# Shaping a nanobody against an Rpn family nuclease/putative transposase

Target, from a Deltaproteobacteria bacterium (possibly a single domain of the protein): MSMPELKDAKDALEDLSAKDEAREIARLREKARLDMDSIMANAKKEGRAEGLAEGEAKGRAEGEAKGRAEQSLLLLKKLLSDAVTSALSNAHLAELTGLTEAEVARERAERSK

Starting nanobody (VHH, 124 residues): EVQLVESGGGLVRAGGSLRLSCAASLRTSSSVTEVTGWFRQDPGKEREFVAAIITSTGATSYPDSVKGRFTISKDNARNAVYLQMNNLKPEDTAVYYCAVLLLRPGLGGVNTYWGQGTQVTVSS

Predicted complex (target, then binder):
């Protein structure tokens, strides 16, 4: 084998190795891209489902607590307008309404104005 | 409809005792809270609170003018509310009314019913 023929074979082997490396790098990048897309899609789906469930549970709990507080105050106002129950102590009105004695006292003070 | 009948009024000497009775034609469910009160009134004056009882808990309330002398109670066997009045004074002379307040669950109602009254006269 002459020196020019040996150089040609070496160049061909180096070119083939570079093409194989480039092809393998491209394959690994495409796999990493697809794996990352799948991971991100899963994480987004799971994060969205968790956020909706948490938001719904929190919103329901807050709405229920607000509704109970509004009903308790409306009931207290009715009891304070009644001749029988307006004569009850703040402790007894708190028991009947589920409010605190401080809340009852505040509402009773508001009515005297 | 709820009908309330007071009884036990009359004439008594100062220092004496009377027991007023309030009977109600009342059928309540376990979800309804009942408050029974006694009030008294002289002609031309405002009605004065005398006593109240929350029948579900037995909790009672009195103004200072009668505290220690008057006792409100519930007799479940007779389905009646009583006002025991001891050490009566001429100042206790009035028409005595019972009233029943019913608390139904939710916003469905607070209803108050009054009796016709019974006269109590305390002579000196």
């Amino acid at each position: 084998m002459s020196m020019p023929e040996l150089k040609d074979a070496k160049d061909a082997l180096e070119d083939l190795s570079a093409k194989d490396e480039a092809r393998e790098i491209a394959r690994l990048r495409e796999k990493a891209r697809l794996d990352m897309d799948s991971i991100m899609a899963n994480a987004k789906k799971e994060g969205r489902a968790e956020g909706l469930a948490e938001g719904e549970a929190k919103g329901r709990a807050e709405g229920e607590a607000k509704g109970r507080a509004e009903q308790s105050l409306l009931l207290l106002k009715k009891l304070l307008s009644d001749a029988v129950t307006s004569a009850l102590s703040n402790a007894h009105l708190a028991e009947l309404t589920g409010l605190t004695e401080a809340e009852v006292a505040r509402e009773r003070a508001e009515r005297s104005k | 409809e709820v009908q309330l009948v007071e009884s036990g009024g009359g004439l008594v000497r100062a220092g004496g005792s009377l027991r007023l009775s309030c009977a109600a034609s009342l059928r309540t469910s376990s979800s309804v809270t009942e408050v029974t009160g006694w009030f008294r009134q002289d002609p031309g004056k405002e009605r004065e609170f005398v006593a109240a009882i929350i029948t579900s808990t037995g909790a009672t309330s009195y103004p200072d003018s009668v505290k220690g002398r008057f006792t409100i109670s519930k007799d479940n066997a007779r389905n009646a509310v009583y006002l025991q009045m001891n050490n009566l004074k001429p100042e206790d002379t009035a028409v005595y009314y019972c009233a029943v307040l019913l608390l139904r669950p939710g916003l469905g109602g607070v209803n108050t019913y009054w009796g016709q009254g019974t006269q109590v006269t305390v002579s000196s």

The site is a mostly helical stretch of the target from Gln71 to Gly98. It mixes hydrophobic residues, such as Leu75, Leu79, Val84, Leu88 and Leu96, with polar ones, such as Lys78, Asp82, His92 and Glu95. Numbering is sequential along each chain and follows no antibody scheme.

Every structure and binding verdict here comes from computation, not from experiment. Each variant is built on the current lead, initially the starting nanobody, which has no reliable pose on the target.

## Variant 1: G37L, A52R, T60R

Adding G37L in CDR1 and A52R and T60R in CDR2 is predicted to weaken binding. All three add bulk, and the arginines add positive charge. Neither design docks convincingly, so contacts cannot explain the drop, and the starting sequence stays.

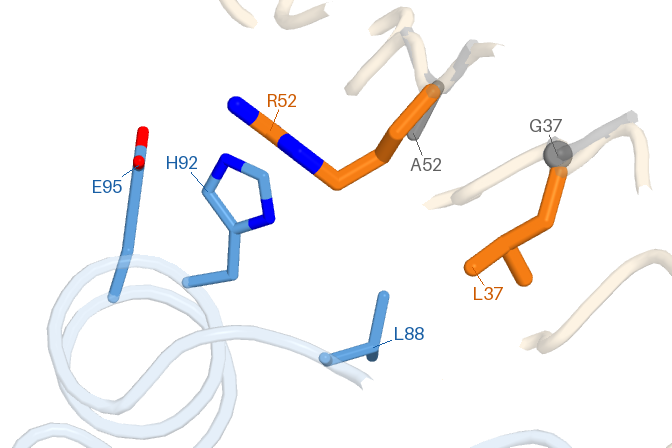
A52R and G37L near target Leu88, His92 and Glu95, with the old binder overlaid on the new pose (old side chains gray, new ones orange, target residues blue). In every panel, a dashed line is a polar contact in that particular model; some don't hold up in repeat predictions, and the text doesn't count them.

## Variant 2: S61N, L103D, T112I

In the presence of S61N in CDR2 and L103D and T112I in CDR3, modelled binding appears diminished. Position 103 trades a hydrophobic side chain for a charge, and 112 loses its hydroxyl. There is still no trustworthy pose to interpret, and none is kept.

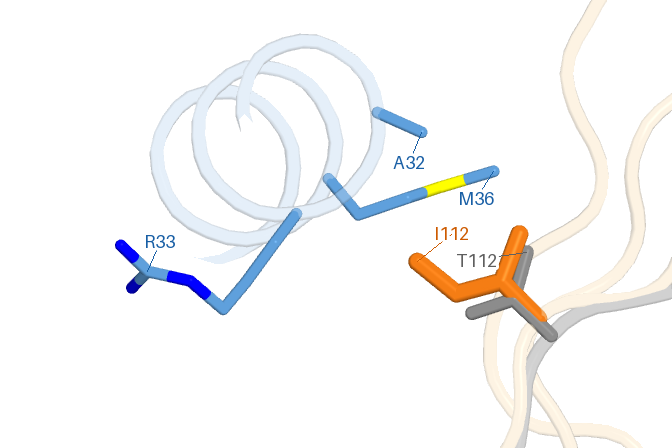
T112I near target Ala32, Arg33 and Met36, with the old binder overlaid on the new pose.

## Variant 3: L107V, V110L

Predicted binding after L107V and V110L: about unchanged, tentatively. These CDR3 replacements shorten one aliphatic side chain and lengthen another. The nanobody's placement remains uncertain, and the current lead stands.

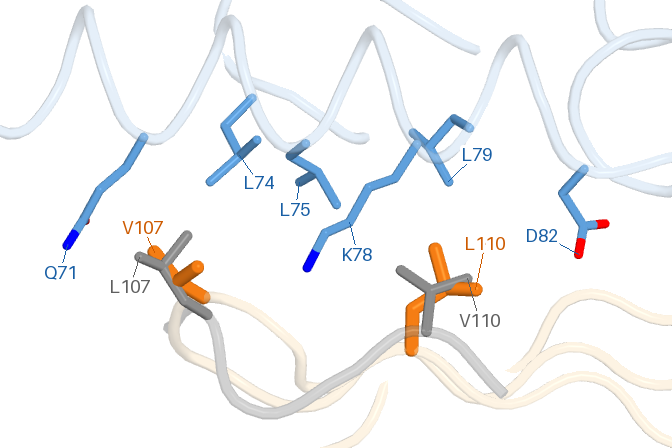
L107V and V110L with target Gln71, Leu74, Leu75, Lys78, Leu79 and Asp82.

## Variant 4: S61T, L103I, G108V

Adding S61T, L103I and G108V is expected to tighten binding, and this variant becomes the current lead. A credible pose now emerges. Binder Thr61 in CDR2 hydrogen-bonds to target His92, while in CDR3 Ile103 rests against target Leu75 and Leu79, and Val108 grazes Lys78.

All three new residues are beta-branched, which may restrict loop motion, and isoleucine suits a leucine-rich helix face. Since they arrive together, none can take the credit alone.

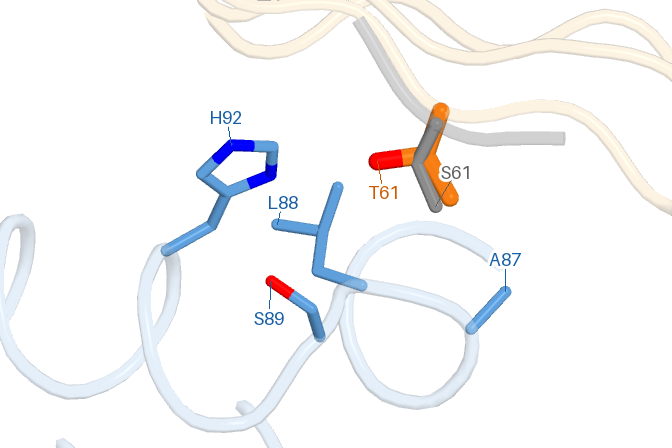
S61T with target Ala87, Leu88, Ser89 and His92.

## Variant 5: P105R, T112S

With P105R and T112S in CDR3, computed binding appears diminished. In the current lead, Pro105 has no lasting target contact, while Thr112 lies against target Asp82 and hydrogen-bonds to it. The variant loses its defined pose and is dropped. Serine retains a hydroxyl, so the old contacts offer no obvious cause.

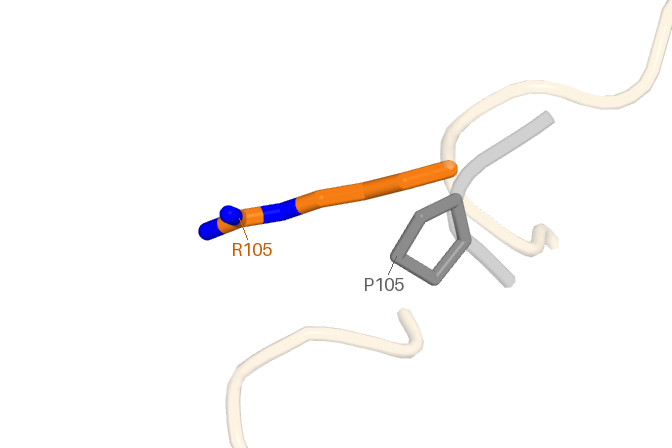
P105R overlaid on the earlier pose, with no target residue close enough to draw.

## Variant 6: T61I, V110M

Predicted binding after T61I and V110M: sharply reduced. Isoleucine cannot make the side-chain hydrogen bond from binder Thr61 to target His92, and methionine puts a longer, floppier chain where Val110 meets target Lys78. Either could explain why the variant no longer docks reliably. Both are discarded.

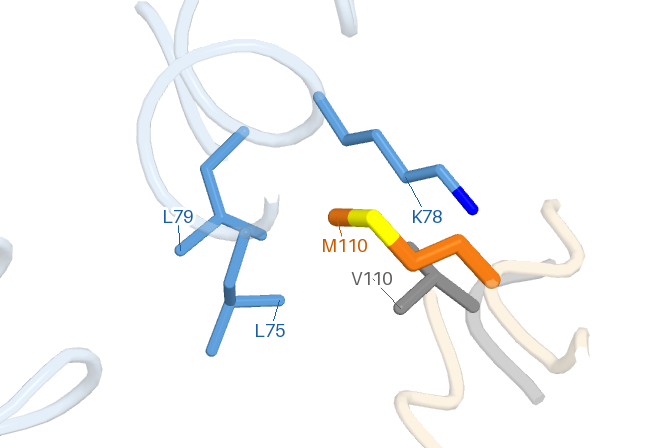
V110M overlaid on the earlier pose, beside target Leu75, Lys78 and Leu79.

## Variant 7: T57I, T61V, L107F

Adding T57I, T61V and L107F is predicted to make binding much weaker. In the current lead, Thr57 skims target Glu95, and Leu107 contacts target Gln71 and Leu74 while its backbone bonds to Lys78. No dependable pose survives, so the lead stays. Position 61 again loses its hydroxyl, a plausible culprit, though the bulky ring at 107 could also matter.

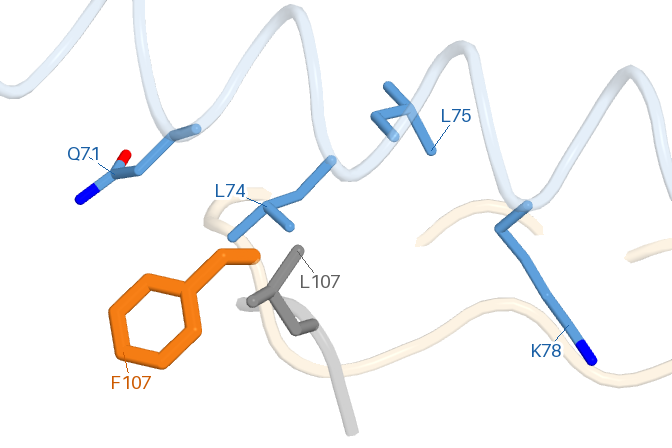
L107F with target Gln71, Leu74, Leu75 and Lys78.

## Variant 8: I54F, I103L, T112S

In the presence of I54F, I103L and T112S, modelled binding appears greatly diminished. Binder Ile54 in CDR2 normally nestles against target Leu88, His92 and Leu96, with Ile103 on Leu75 and Leu79 and Thr112 on Asp82. The pose becomes uncertain and the set is rejected. Both isoleucine replacements remain hydrophobic, so shape may matter as well as greasiness.

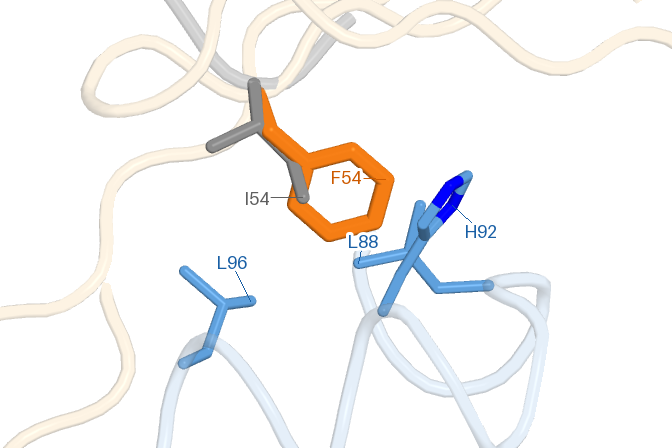
I54F overlaid on the earlier pose, beside target Leu88, His92 and Leu96.

## Variant 9: T57I, T112S

Predicted binding after T57I and T112S: improved, tentatively, and both carry forward. Binder Ile57 leans on target Glu95, which threonine only brushed, probably using the glutamate's methylene groups. Ser112 gives up packing against target Asp82 but keeps the hydrogen bond. Elsewhere, binder Leu107 loses its Leu74 contact and its backbone bond to Lys78.

Both replacements appeared earlier in losing combinations, a reminder that a poor group result does not condemn every member.

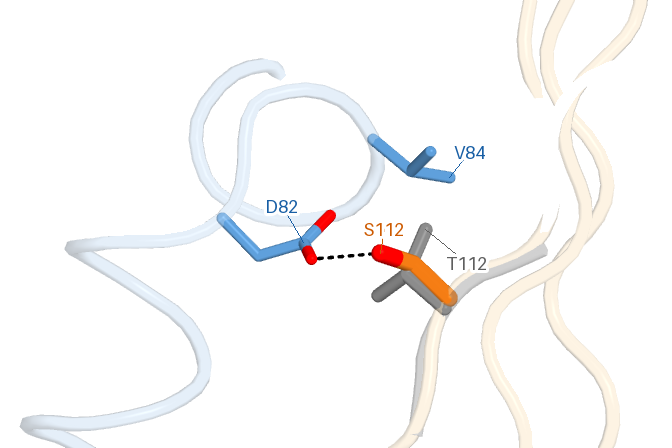
T112S with target Asp82 and Val84.

## Variant 10: I57P, V110I, S112Y

Adding I57P, V110I and S112Y is expected to weaken binding greatly. Proline constrains the CDR2 backbone near target Glu95, isoleucine enlarges the side chain touching target Lys78, and tyrosine probably reaches too far to reproduce serine's bond to Asp82. The variant cannot be placed with confidence, and the current lead is retained.

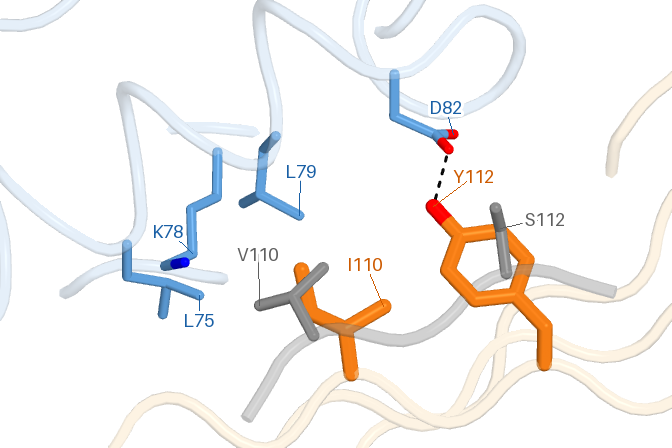
V110I and S112Y with target Leu75, Lys78, Leu79 and Asp82.

## Variant 11: T36S, S112A

With T36S and S112A present, computed binding appears much diminished. Binder Thr36 in CDR1 makes only glancing contact with target Val84, whereas Ser112 hydrogen-bonds to Asp82. Alanine removes that hydroxyl, the likelier reason the pose is lost, although a structural role for Thr36 cannot be excluded. Neither is kept.

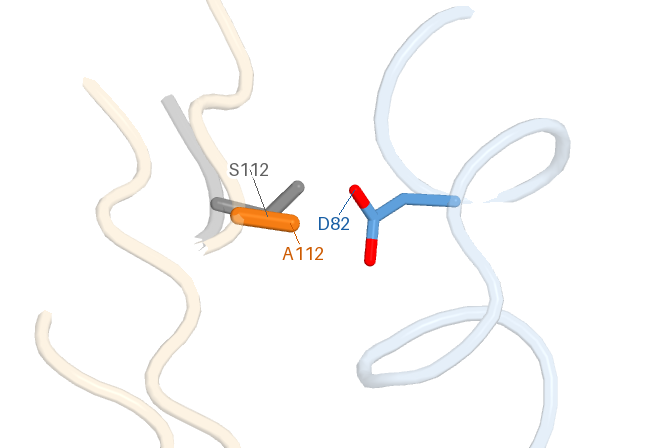
S112A overlaid on the earlier pose, beside target Asp82.

## Variant 12: L101N, P105R, G109S

Predicted binding after L101N, P105R and G109S: improved, making this CDR3 variant the current lead. Binder Leu101 lay against target Leu79, Asp82, Val84 and Thr85. Asn101 still packs with Val84 and Thr85 but also hydrogen-bonds to Asp82 and Thr85, so an amide seems to suit this partly polar patch.

Unlike proline, Arg105 reaches the target, lying along Leu75 and Thr97 and bonding to the Thr97 backbone. Ser109 lightly touches Leu75 and Lys78, where glycine had no steady contact. In addition, binder Val35 gains target Leu88, Val108 gains Gln71, and Val110 moves from Lys78 to Leu79. The benefit cannot be assigned to one replacement.

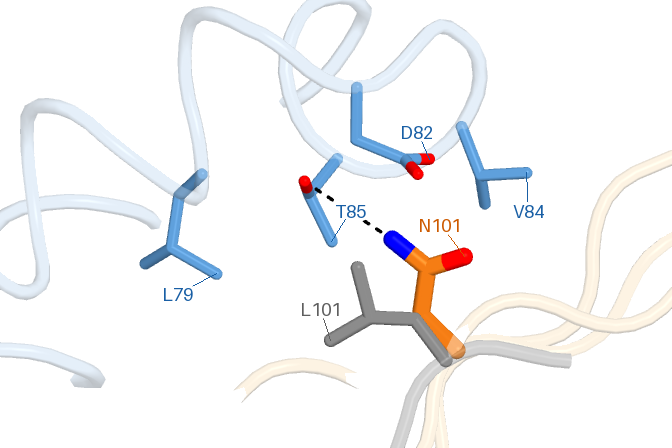
L101N with target Leu79, Asp82, Val84 and Thr85.

## Variant 13: T60R, N101D, V110P

Adding T60R, N101D and V110P is predicted to make binding far weaker. Aspartate at 101 removes the amide donor and would set a negative charge beside target Asp82. Proline may distort the loop where Val110 meets target Leu79, and arginine adds bulk where Thr60 just reaches His92. Any of these could account for the unresolved pose, and all are dropped.

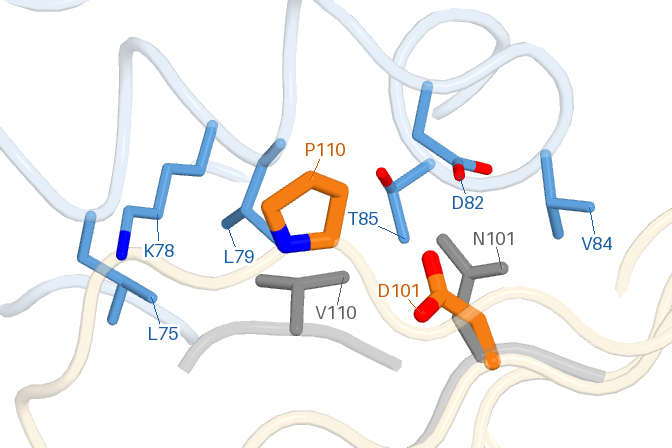
N101D and V110P overlaid on the earlier pose, near target Lys78, Leu79, Asp82, Val84 and Thr85.

## Variant 14: V35R, V108I

In the presence of V35R and V108I, modelled binding appears severely diminished. Binder Val35 in CDR1 sits among target Val84, Thr85 and Leu88, probably a poor home for a long, charged side chain. Val108 by now contacts target Gln71, Leu74 and Leu75, with a backbone bond to Lys78, so isoleucine might crowd it. Docking becomes unreliable, and the lead stands.

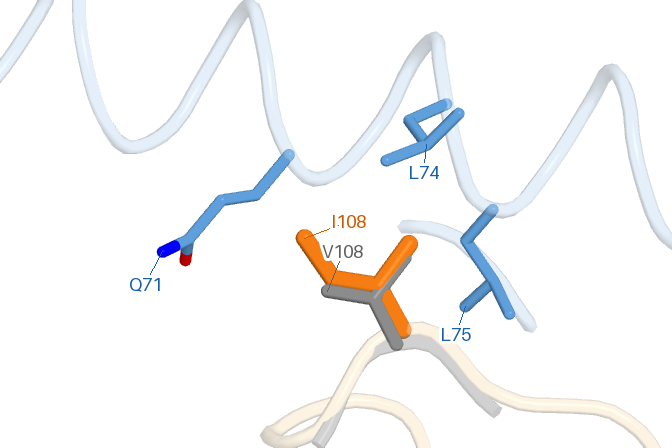
V108I overlaid on the earlier pose, beside target Gln71, Leu74 and Leu75.

## Variant 15: I54R, V110L

Predicted binding after I54R and V110L: strongly reduced, so neither is kept. The nanobody adopts a different pose. Arg54 contacts target Leu75 and Leu96 and bonds to the backbone of Leu96 and Thr97, abandoning isoleucine's contacts with Leu88 and His92. Leu110 meets target Lys78 instead of Leu79. The new hydrogen bonds apparently do not compensate for the original hydrophobic fit.

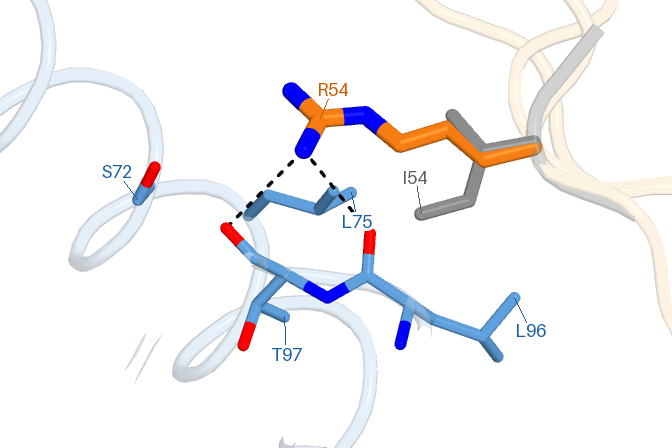
I54R with target Ser72, Leu75, Leu96 and Thr97, the old binder overlaid on the new pose.

## Variant 16: I57Y, R105L

Adding I57Y and R105L is expected to leave binding much weaker, and the current lead stays. Binder Tyr57 rests against target Glu95, which Ile57 only grazes at this stage. Leu105 keeps the contact with target Leu75 but loses both the packing and the backbone hydrogen bond at Thr97. That loss is the most apparent explanation, though the tyrosine is not tested separately.

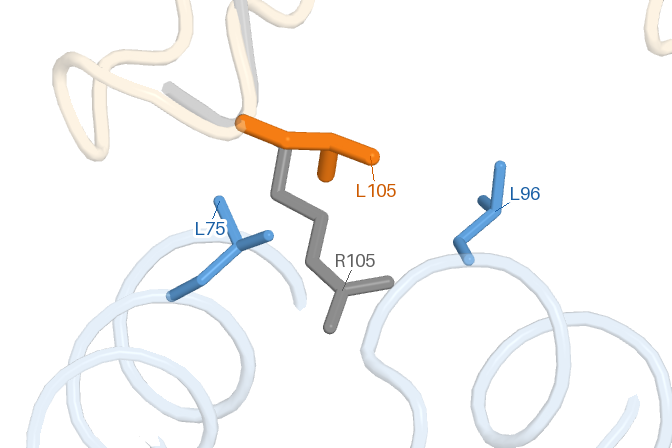
R105L with target Leu75 and Leu96, the old binder overlaid on the new pose.

## Variant 17: T36F, I54H, T60S

With T36F, I54H and T60S, computed binding appears greatly diminished. Binder Thr36 and Thr60 are marginal contacts, at target Val84 and His92 respectively. Histidine puts a flat, polar ring where Ile54 fits against Leu88, His92 and Leu96, which may be what unsettles the pose, though phenylalanine's bulk could contribute. The set is discarded.

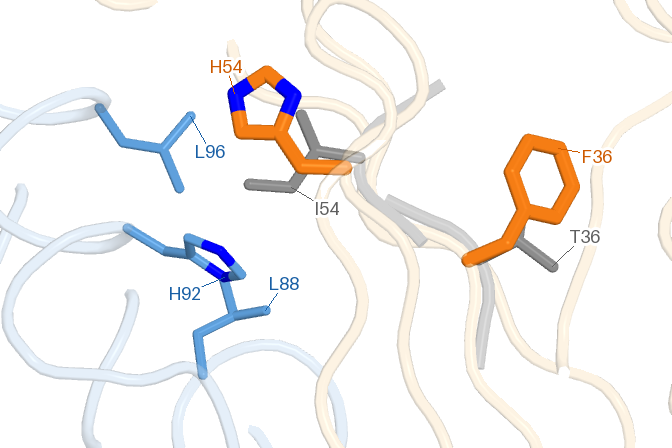
I54H and T36F with target Leu88, His92 and Leu96.

## Variant 18: T36Q, G37N

Predicted binding after T36Q and G37N: much reduced, and the lead is unchanged. Both original CDR1 residues hardly reach target Val84, so direct contacts do little to explain the loss of a clear pose. Larger side chains here may disturb the nanobody's own packing.

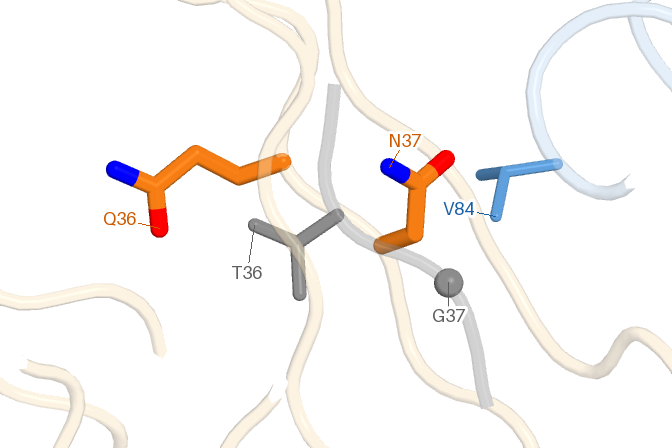
G37N and T36Q with target Val84.

## Variant 19: G106A, V110T

Adding G106A and V110T to CDR3 is predicted to tighten binding, and both are kept. Position 106 has no persistent target contact before or after. Thr110 only skims target Leu75, Lys78 and Leu79, whereas valine packed against Leu79, and binder Asn101 loses its hydrogen bond to Thr85. The contacts do not explain the gain, though alanine might stiffen the loop.

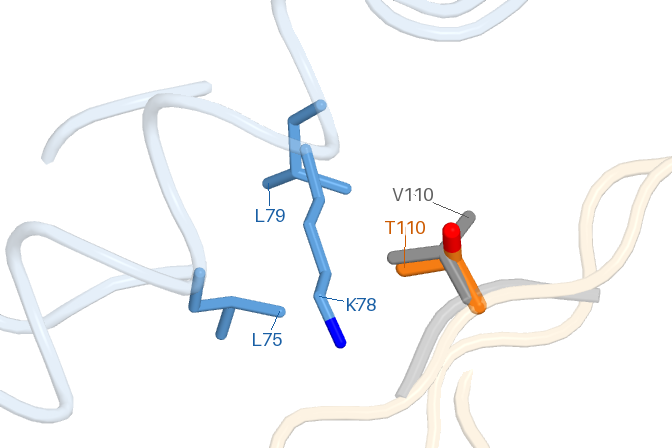
V110T with target Leu75, Lys78 and Leu79.

## The best design

Variant 19 is the best overall, with predicted binding far better than the start and a moderately confident modelled interface. It carries T57I, S61T, L101N, L103I, P105R, G106A, G108V, G109S, V110T and T112S.

Final sequence: EVQLVESGGGLVRAGGSLRLSCAASLRTSSSVTEVTGWFRQDPGKEREFVAAIITSIGATTYPDSVKGRFTISKDNARNAVYLQMNNLKPEDTAVYYCAVNLIRRALVSTNSYWGQGTQVTVSS

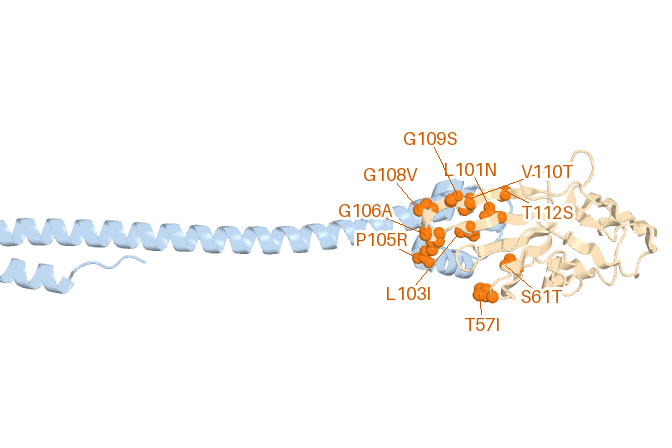
The whole final complex, with the target pale blue, the binder pale orange and side chains that differ from the start as orange spheres.

## What this target wants from a binder

The predictions favor compact, branched hydrophobic side chains over the target's leucines. Binder Val35 covers target Val84, Thr85 and Leu88; Ile54 covers Leu88, His92 and Leu96; Ile103 covers Leu75 and Leu79; and Val108 covers Gln71, Leu74 and Leu75 while its backbone bonds to Lys78. The binder's framework aromatics Phe39, Phe49 and Trp114 extend this surface across target Ala83, Val84 and Ala87, and binder Ala59 meets His92.

They also favor well-placed hydrogen-bond donors: small, neutral Asn101 and Ser112 for target Asp82, and a long Arg105 for the Thr97 backbone. Threonine is the preferred choice at binder position 61, although its early bond to His92 is not among the final model's main contacts.

The models disfavor sets that put rings or charge at binder position 54, arginine at 35, an acid at 101, leucine at 105, alanine or tyrosine at 112, or larger residues at 36 and 37. Every variant changes several positions at once, so these single-position preferences remain inferences.